The starting design is a nanobody directed at a DUF3006 domain-containing protein from unclassified Halobacteriales. Its structures are models, and every statement about binding rests on computation, not measurement.

Target: MVQCWLVERDYGSRNLITLVYATPDGEREHRKEIPVTAIRNGAVTVTAAKAIDETDLTAAADPDRYRQEIERLRDEHEPDDTL

Starting design: QVQLQESGGGLVQAGGSLRLSCAASERSSSISTVGWFRQGPGKEREFAAAINLILEKTYYADSVKGRFTISRDNDKNTVYLQMNSLKPDDTAVYYCAAALNKGYLWPKYPSTYAYWGQGTQVTVSS

Co-folded model of the target and the binder:
Amino acid sequence: MVQCWLVERDYGSRNLITLVYATPDGEREHRKEIPVTAIRNGAVTVTAAKAIDETDLTAAADPDRYRQEIERLRDEHEPDDTL
Amino acid sequence: QVQLQESGGGLVQAGGSLRLSCAASERSSSISTVGWFRQGPGKEREFAAAINLILEKTYYADSVKGRFTISRDNDKNTVYLQMNSLKPDDTAVYYCAAALNKGYLWPKYPSTYAYWGQGTQVTVSS
């Protein structure tokens, strides 16, 4: 399990949200689509950080940008801060 | 391109209320979040409140929580900031801002927002 930080979201449609969590060095990511209604009704809580199994991580799409964003996030947020 | 127009600013005595409006030039499905920022005399611009139109969630700075309420008109391209129990420290130019569907996450950061209004002055006298 690795603590990963929420570095990107994309509401591509009003029905689904793509969320990207990245490792602190920015090198690996976990990308998942979640129904908007699941967040609205409380079935899913979106937090600033999340523990993710290393087997679920893949190479990050934008490592340098993600690393820089995580540095800012760790300065200004607690891991359990919600979106 | 979306244009934002603030209104509702003015002079009010401490303890009073004002309601600010932020109107978009057209309805746009690409806007996910509308935020309010403020800049007092000699201070840096700071976050006040935001509403995520897709998640239907609201966010407030600690300094305004419990006094300010952000809301939307579902039938219009308008977001409101109801400001109650106003204090002299609330004196500032208030800016509305809009964020796109894709981008950076946190409503409190100005870099999250792609479009900005020109601002409306709020002055709270003692």

Residues are numbered sequentially along each chain, without an antibody numbering scheme. The binder's CDR3 lies along the target's Leu6–Asp10 strand and the adjoining Tyr11, with Asn101 and Gly103 making backbone hydrogen bonds to Tyr11 and Arg9. Further along CDR3, Trp106 nestles among the target's Ala48, Leu73, His77 and Leu83. From CDR2, Ile54 and Leu55 cover the target's Tyr11, Val36 and Ile39, and Glu56 pairs with its Arg40.

Each mutant is compared with the parent sequence, the best design so far. Swapped residues always belong to the binder, and the residues they touch to the target.

## Mutant 1: V34I and K108R

Neither Val34 in CDR1 nor Lys108 in CDR3 has a steady hold on the target. The mutant's affinity is estimated to be close to that of the parent sequence, which stays. Ile34 and Arg108 find no lasting partner either, so these conservative swaps appear to leave the interface alone.

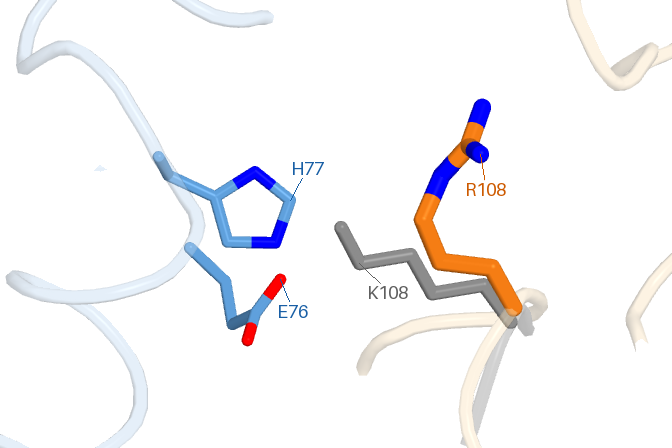
K108R near the target's Glu76 and His77, with the old side chain gray, the new one orange and target residues blue. These views use one predicted model apiece and draw its polar contacts as dashes; the text goes by what most predictions agree on, which may be fewer bonds.

## Mutant 2: Y59M and S111G

Tyr59 in CDR2 rests on Leu83, and Ser111 in CDR3 grazes Arg72. The binder carrying both swaps shows no real change in predicted affinity and is not kept. Both contacts disappear, which suggests that neither bears much load.

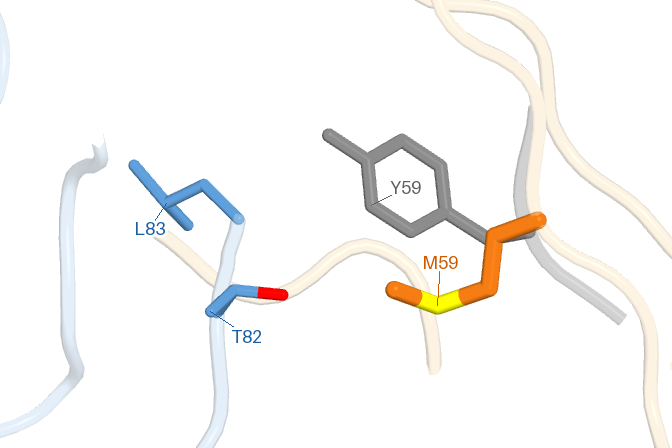
Y59M with the target's Thr82 and Leu83.

## Mutant 3: Y109Q

Tyr109 in CDR3 lies against the helical residue Glu76 and hydrogen-bonds to it. The predicted effect on binding is negligible, and the parent sequence stands. Gln109 only brushes Arg72, Glu76 and His77, so the ring seems to contribute little in this setting.

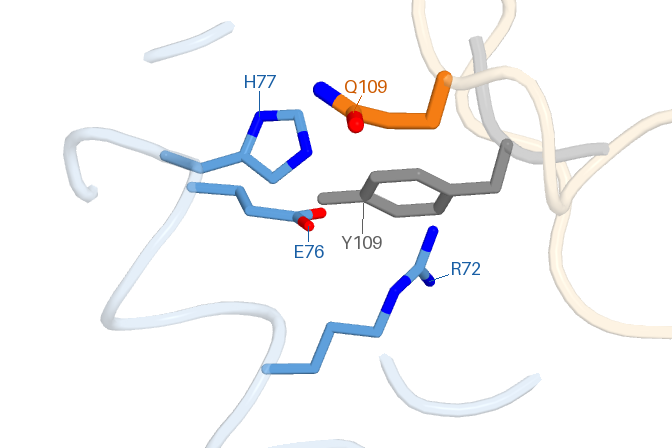
Y109Q with the target's Arg72, Glu76 and His77.

## Mutant 4: Y104P and S111D

In CDR3, Tyr104 leans on Glu69, while Ser111 skims Arg72. The modelled interaction gains strength, and this mutant becomes the parent sequence.

Asp111 forms a salt bridge with Arg72, and the backbone of Pro104 hydrogen-bonds to Arg9. The binder's Ser32 and Leu100 also gain bonds to Arg9, and its Asn101 gains one to Arg14. Proline may steady the loop while aspartate supplies a complementary charge, but their shares cannot be separated.

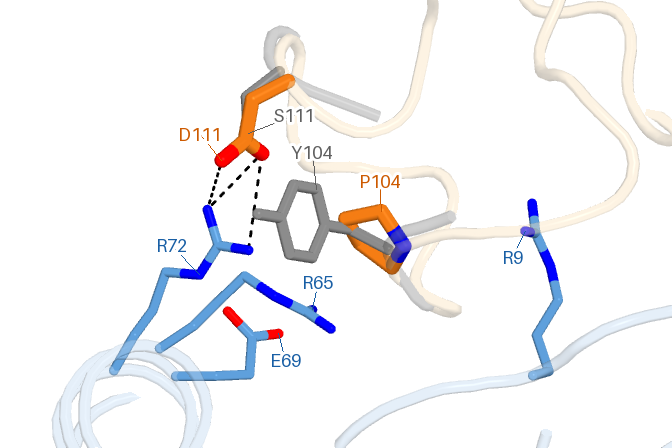
Y104P and S111D with the target's Arg9, Arg65, Glu69 and Arg72.

## Mutant 5: N52D and L100S

Asn52 in CDR2 hydrogen-bonds to Tyr11, and Leu100 in CDR3 binds Arg9 through its backbone. Modelling suggests that the binder gains affinity, and both swaps are carried forward.

Asp52 and Ser100 keep the same bonds, while several contacts with Arg14 fade, so the contacts do not explain the gain. An added negative charge may suit this arginine-bearing surface, or serine may replace a leucine side chain that had little to do.

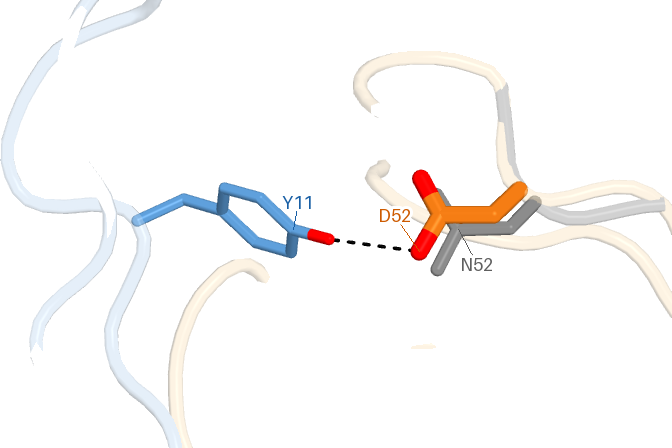
N52D with the target's Tyr11.

## Mutant 6: G103A and P104D

Gly103 pairs backbone to backbone with Arg9, and the backbone of Pro104 also bonds to that residue. The expected effect on affinity is strongly detrimental, and the swaps are dropped.

Ala103 keeps the pairing and touches Glu8, but Asp104 makes only glancing contact with Arg9 and Tyr11. The binder's Ser32, Ser100 and Asn101 lose their bonds to Arg9, although Asp52 and Leu105 gain links to it. Glycine permits backbone angles that alanine resists, and proline restricts them, so either swap could disturb the loop's fit.

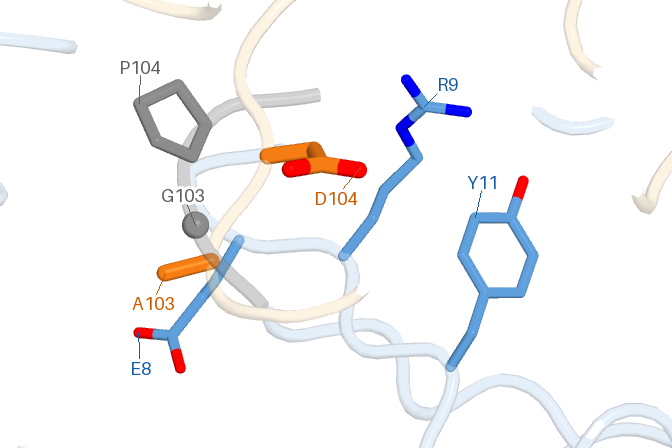
G103A and P104D with the target's Glu8, Arg9 and Tyr11.

## Mutant 7: S100D and P107Y

The backbone of Ser100 bonds to Arg9, and Pro107, also in CDR3, lightly meets Leu83. This mutant's affinity is estimated to be far lower than that of the parent sequence, which is retained.

Neither new residue holds the target, and the binder's Ser32 and Asn101 again let go of Arg9. An acid placed near an arginine need not pair with it. The new charge or the missing proline may reshape CDR3.

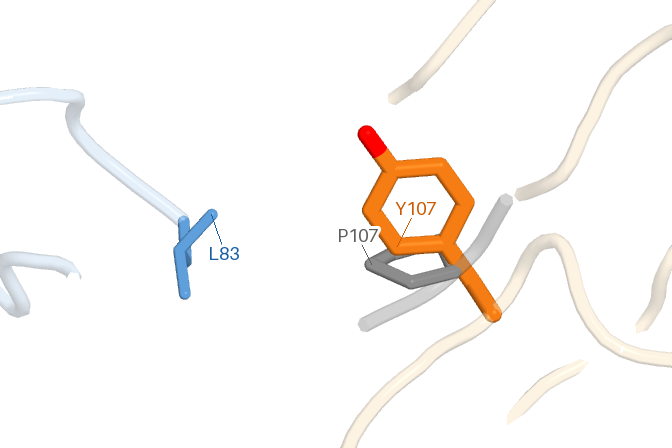
P107Y with the target's Leu83.

## Mutant 8: L105P

Leu105 in CDR3 contacts Leu6 and Arg9 on the strand, as well as Leu83. The binder carrying L105P shows a gain in predicted affinity and becomes the parent sequence.

Pro105 lies along Leu6, Val7, Glu8 and Arg9. The binder's Trp106 now touches Leu6 and hydrogen-bonds to its backbone, while Pro104 gives up its bond to Arg9. The compact, rigid ring probably fits the strand closely and helps position the tryptophan.

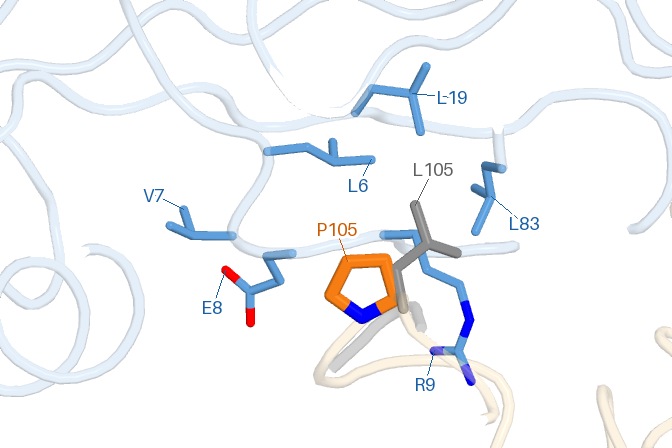
L105P with the target's Leu6, Val7, Glu8, Arg9, Leu19 and Leu83.

## Mutant 9: I31D and P105I

Ile31 in CDR1 makes a backbone hydrogen bond to Arg14, and Pro105 lines the strand from Leu6 to Arg9. The predicted effect on binding is very unfavorable, and the mutant is set aside.

Asp31 has no steady partner. Ile105 still covers Leu6 through Glu8 but misses Arg9, and the binder's Trp106 parts from Leu6. A branched side chain may be a poor substitute for proline's ring, though I31D could also be responsible.

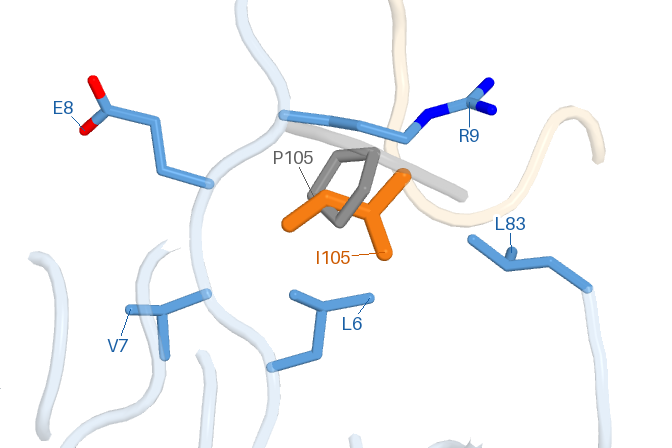
P105I with the target's Leu6, Val7, Glu8, Arg9 and Leu83.

## Mutant 10: T33E and I54L

Thr33 in CDR1 just reaches Arg9. Ile54 in CDR2 sits against Tyr11, Arg14 and Val36, with its backbone bonded to Arg40. The modelled interaction keeps about the same strength, so neither swap is adopted.

Glu33 makes a salt bridge with Arg9, and Leu54 loses only Val36. The changes may cancel, or the new ion pair may merely repay the cost of taking its charges out of water.

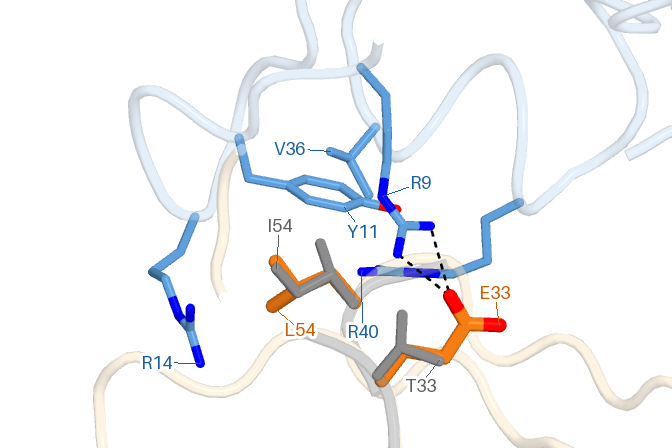
I54L and T33E with the target's Arg9, Tyr11, Arg14, Val36 and Arg40.

## Mutant 11: S29Q and T112I

Ser29 in CDR1 bonds to Arg14 through its backbone, while Thr112 in CDR3 has no regular contact. Modelling suggests that the binder retains its affinity, and the parent sequence is unchanged. Gln29 only grazes Arg14 and Ile112 finds no partner, consistent with both positions being peripheral.

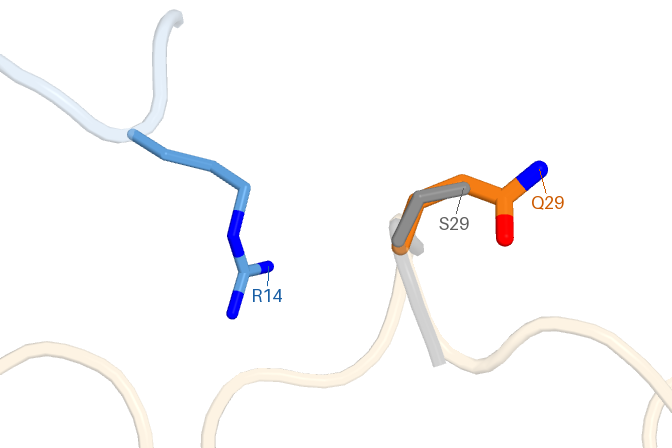
S29Q with the target's Arg14.

## Mutant 12: Y109Q

In the present parent sequence, Tyr109 spreads over Arg72, Leu73 and Glu76 and hydrogen-bonds to Glu76 and His77. The expected effect on affinity is detrimental, so tyrosine stays.

Gln109 hydrogen-bonds to Arg72, Glu76 and His77 but lacks the ring's packing, and the binder's Lys108 loses its salt bridge with Glu76 and its contact with His77. The same swap was neutral in mutant 3, when the ring touched less of the helix. Its value apparently depends on how the rest of the loop seats it.

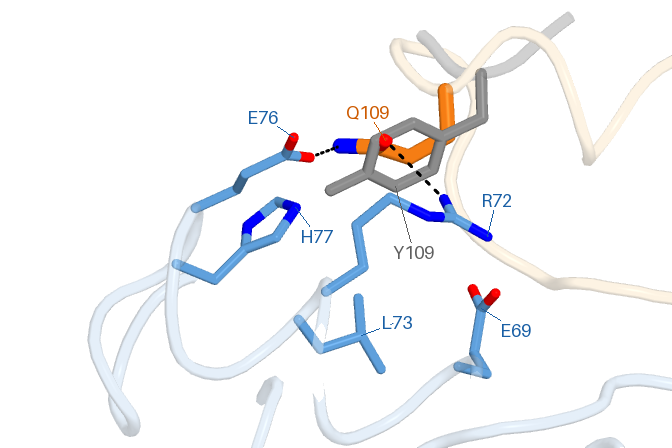
Y109Q with the target's Glu69, Arg72, Leu73, Glu76 and His77.

## Mutant 13: S29Y

Ser29 contributes a backbone hydrogen bond to Arg14. The mutant's affinity is estimated to be near that of the parent sequence, and it is not kept. Tyr29 scarcely meets Arg14, so its large ring seems to find no useful surface at this edge.

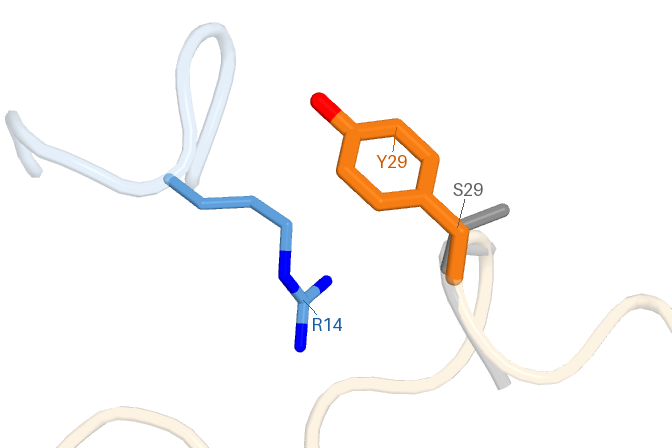
S29Y with the target's Arg14.

## Mutant 14: K102R

Lys102 in CDR3 lies against Asp10. The binder carrying K102R shows essentially no change in predicted affinity, and lysine remains. Arg102 keeps that contact and adds a salt bridge with Glu8, which may be too accessible to water to add much.

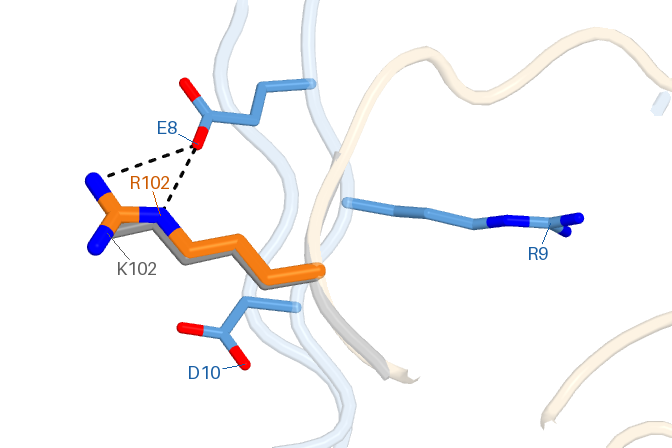
K102R with the target's Glu8, Arg9 and Asp10.

## Mutant 15: S29A and K57R

Ser29 bonds to Arg14, and Lys57 in CDR2 now only skirts Ile39 and Leu83. The predicted effect on binding is neutral, and the parent sequence holds.

Ala29 leaves Arg14, while Arg57 hydrogen-bonds to the backbones of Ile39 and Leu83. The binder's Trp106 also loses its bond to Leu6, as it does in several neutral mutants, so that bond alone is unlikely to explain the benefit of Pro105.

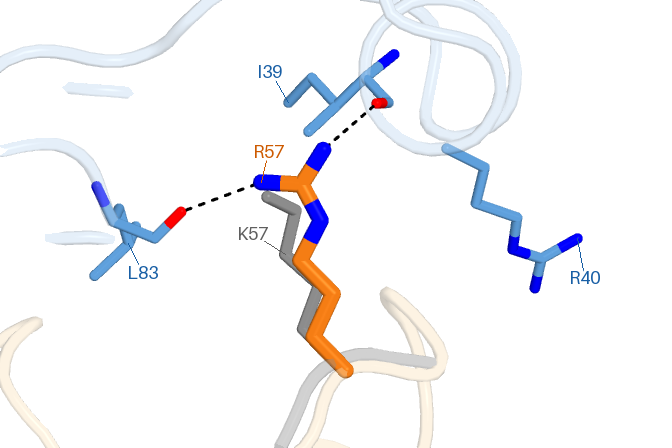
K57R with the target's Ile39, Arg40 and Leu83.

## Mutant 16: I54M

Ile54 covers Tyr11, Arg14 and Val36 and makes a backbone bond to Arg40. The modelled interaction holds its strength, and the swap is not adopted. Like leucine before it, Met54 keeps everything except Val36. The site seems to accept hydrophobic side chains of similar size.

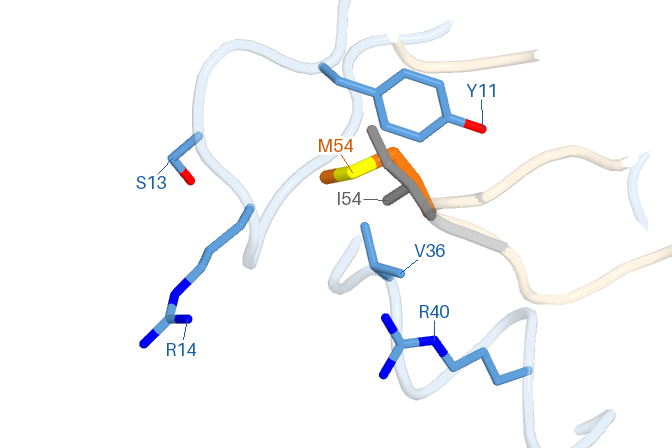
I54M with the target's Tyr11, Ser13, Arg14, Val36 and Arg40.

## Mutant 17: K57M

Lys57 makes only light contact with Ile39 and Leu83. Modelling suggests that affinity is retained, and the parent sequence stays. Met57 touches the same pair just as lightly, so a positive charge appears unnecessary here.

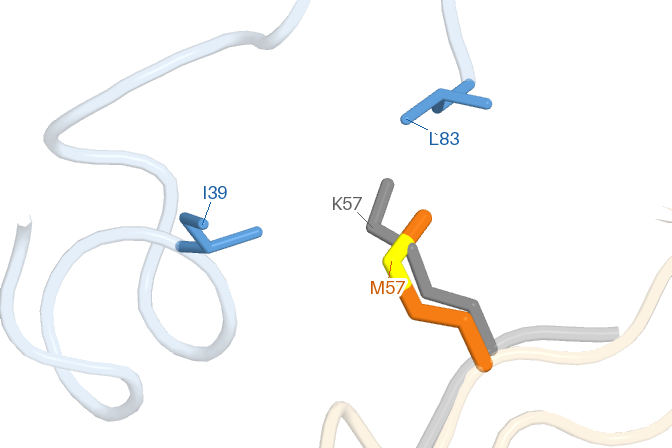
K57M with the target's Ile39 and Leu83.

## Mutant 18: L55A and Y109K

Leu55 in CDR2 packs against Tyr11 and Ile39, and Tyr109 lies across Arg72, Leu73 and Glu76. The expected effect on affinity is severely detrimental, and both swaps are discarded.

Ala55 hardly reaches the surface that leucine covered. Lys109 forms a salt bridge with Glu76, but the binder's Lys108 loses its own. One ion pair thus replaces another while two packing contacts go, which probably accounts for the loss, in unknown proportions.

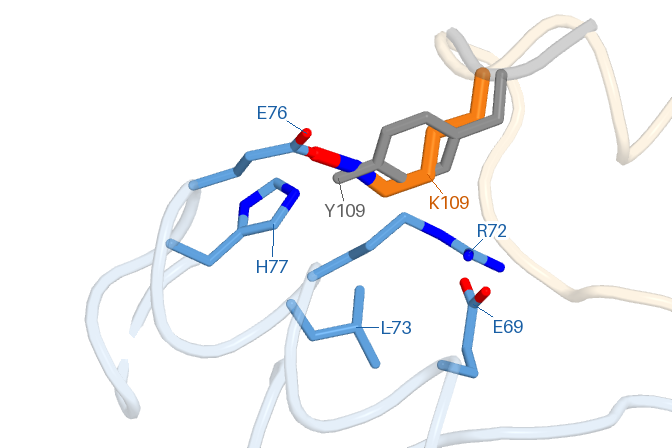
Y109K with the target's Glu69, Arg72, Leu73, Glu76 and His77.

## Mutant 19: P105N

Pro105 runs along Leu6, Val7, Glu8 and Arg9. The mutant's affinity is estimated to be far below that of the parent sequence, and proline is kept.

The binder shifts on the target, and Asn105 ends up against Tyr11. The binder's Gly103 loses its backbone pairing with Arg9, and its Lys102 leaves Asp10. Asparagine offers neither the nonpolar surface shared by leucine and proline nor proline's rigidity, which probably lets the loop slip out of register.

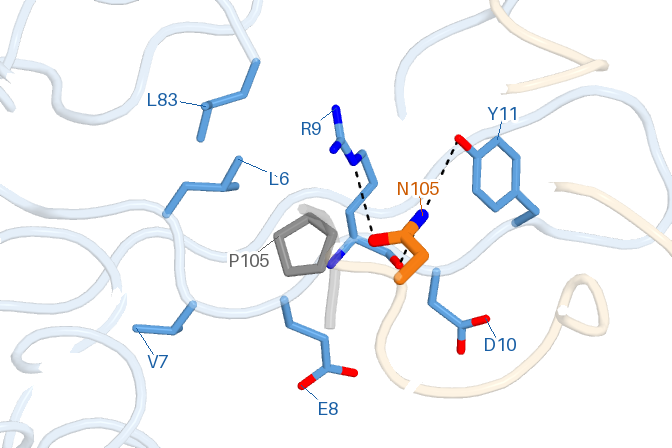
P105N with the target's Leu6 through Tyr11 and Leu83.

## What the target asks of a binder

The best design overall is mutant 8, which carries N52D, L100S, Y104P, L105P and S111D. It is predicted to bind far better than the starting design, with a confidently modelled interface.

Final design: QVQLQESGGGLVQAGGSLRLSCAASERSSSISTVGWFRQGPGKEREFAAAIDLILEKTYYADSVKGRFTISRDNDKNTVYLQMNSLKPDDTAVYYCAAASNKGPPWPKYPDTYAYWGQGTQVTVSS

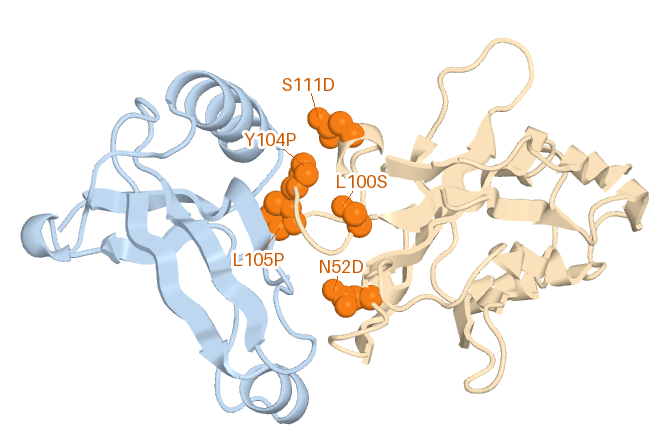
The whole final complex, with the target pale blue, the binder pale orange and side chains that differ from the start as orange spheres.

Above all, the predictions favor a CDR3 that holds its shape along the target's Leu6–Tyr11 segment. The binder's Asn101 and Gly103 supply backbone pairing, and proline at 105 has the clearest individual support. Pro104 with Asp111, which meets the target's Arg72, is favored as a pair, as is Asp52 with Ser100.

Around this core, the models favor broad packing. The binder's Trp106, never swapped, sits among the target's Leu6, Ala48, Leu73, His77 and Leu83. Tyrosine at 109 covers the helix once the loop seats it there, with Lys108 alongside pairing with the target's Glu76. In CDR2, medium-sized hydrophobic residues at 54 and 55 cover the target's Tyr11, and Glu56 meets its Arg40. Binder positions 29 and 57 tolerate varied side chains.

The predictions disfavor a polar residue such as asparagine at 105, trading packing for polar contacts, and changes that strip away CDR3's glycine or prolines, though most of these were tried alongside another swap. Extra salt bridges from positions 33 and 102 bring no predicted gain, so a nearby opposite charge is not by itself a reason to make a swap.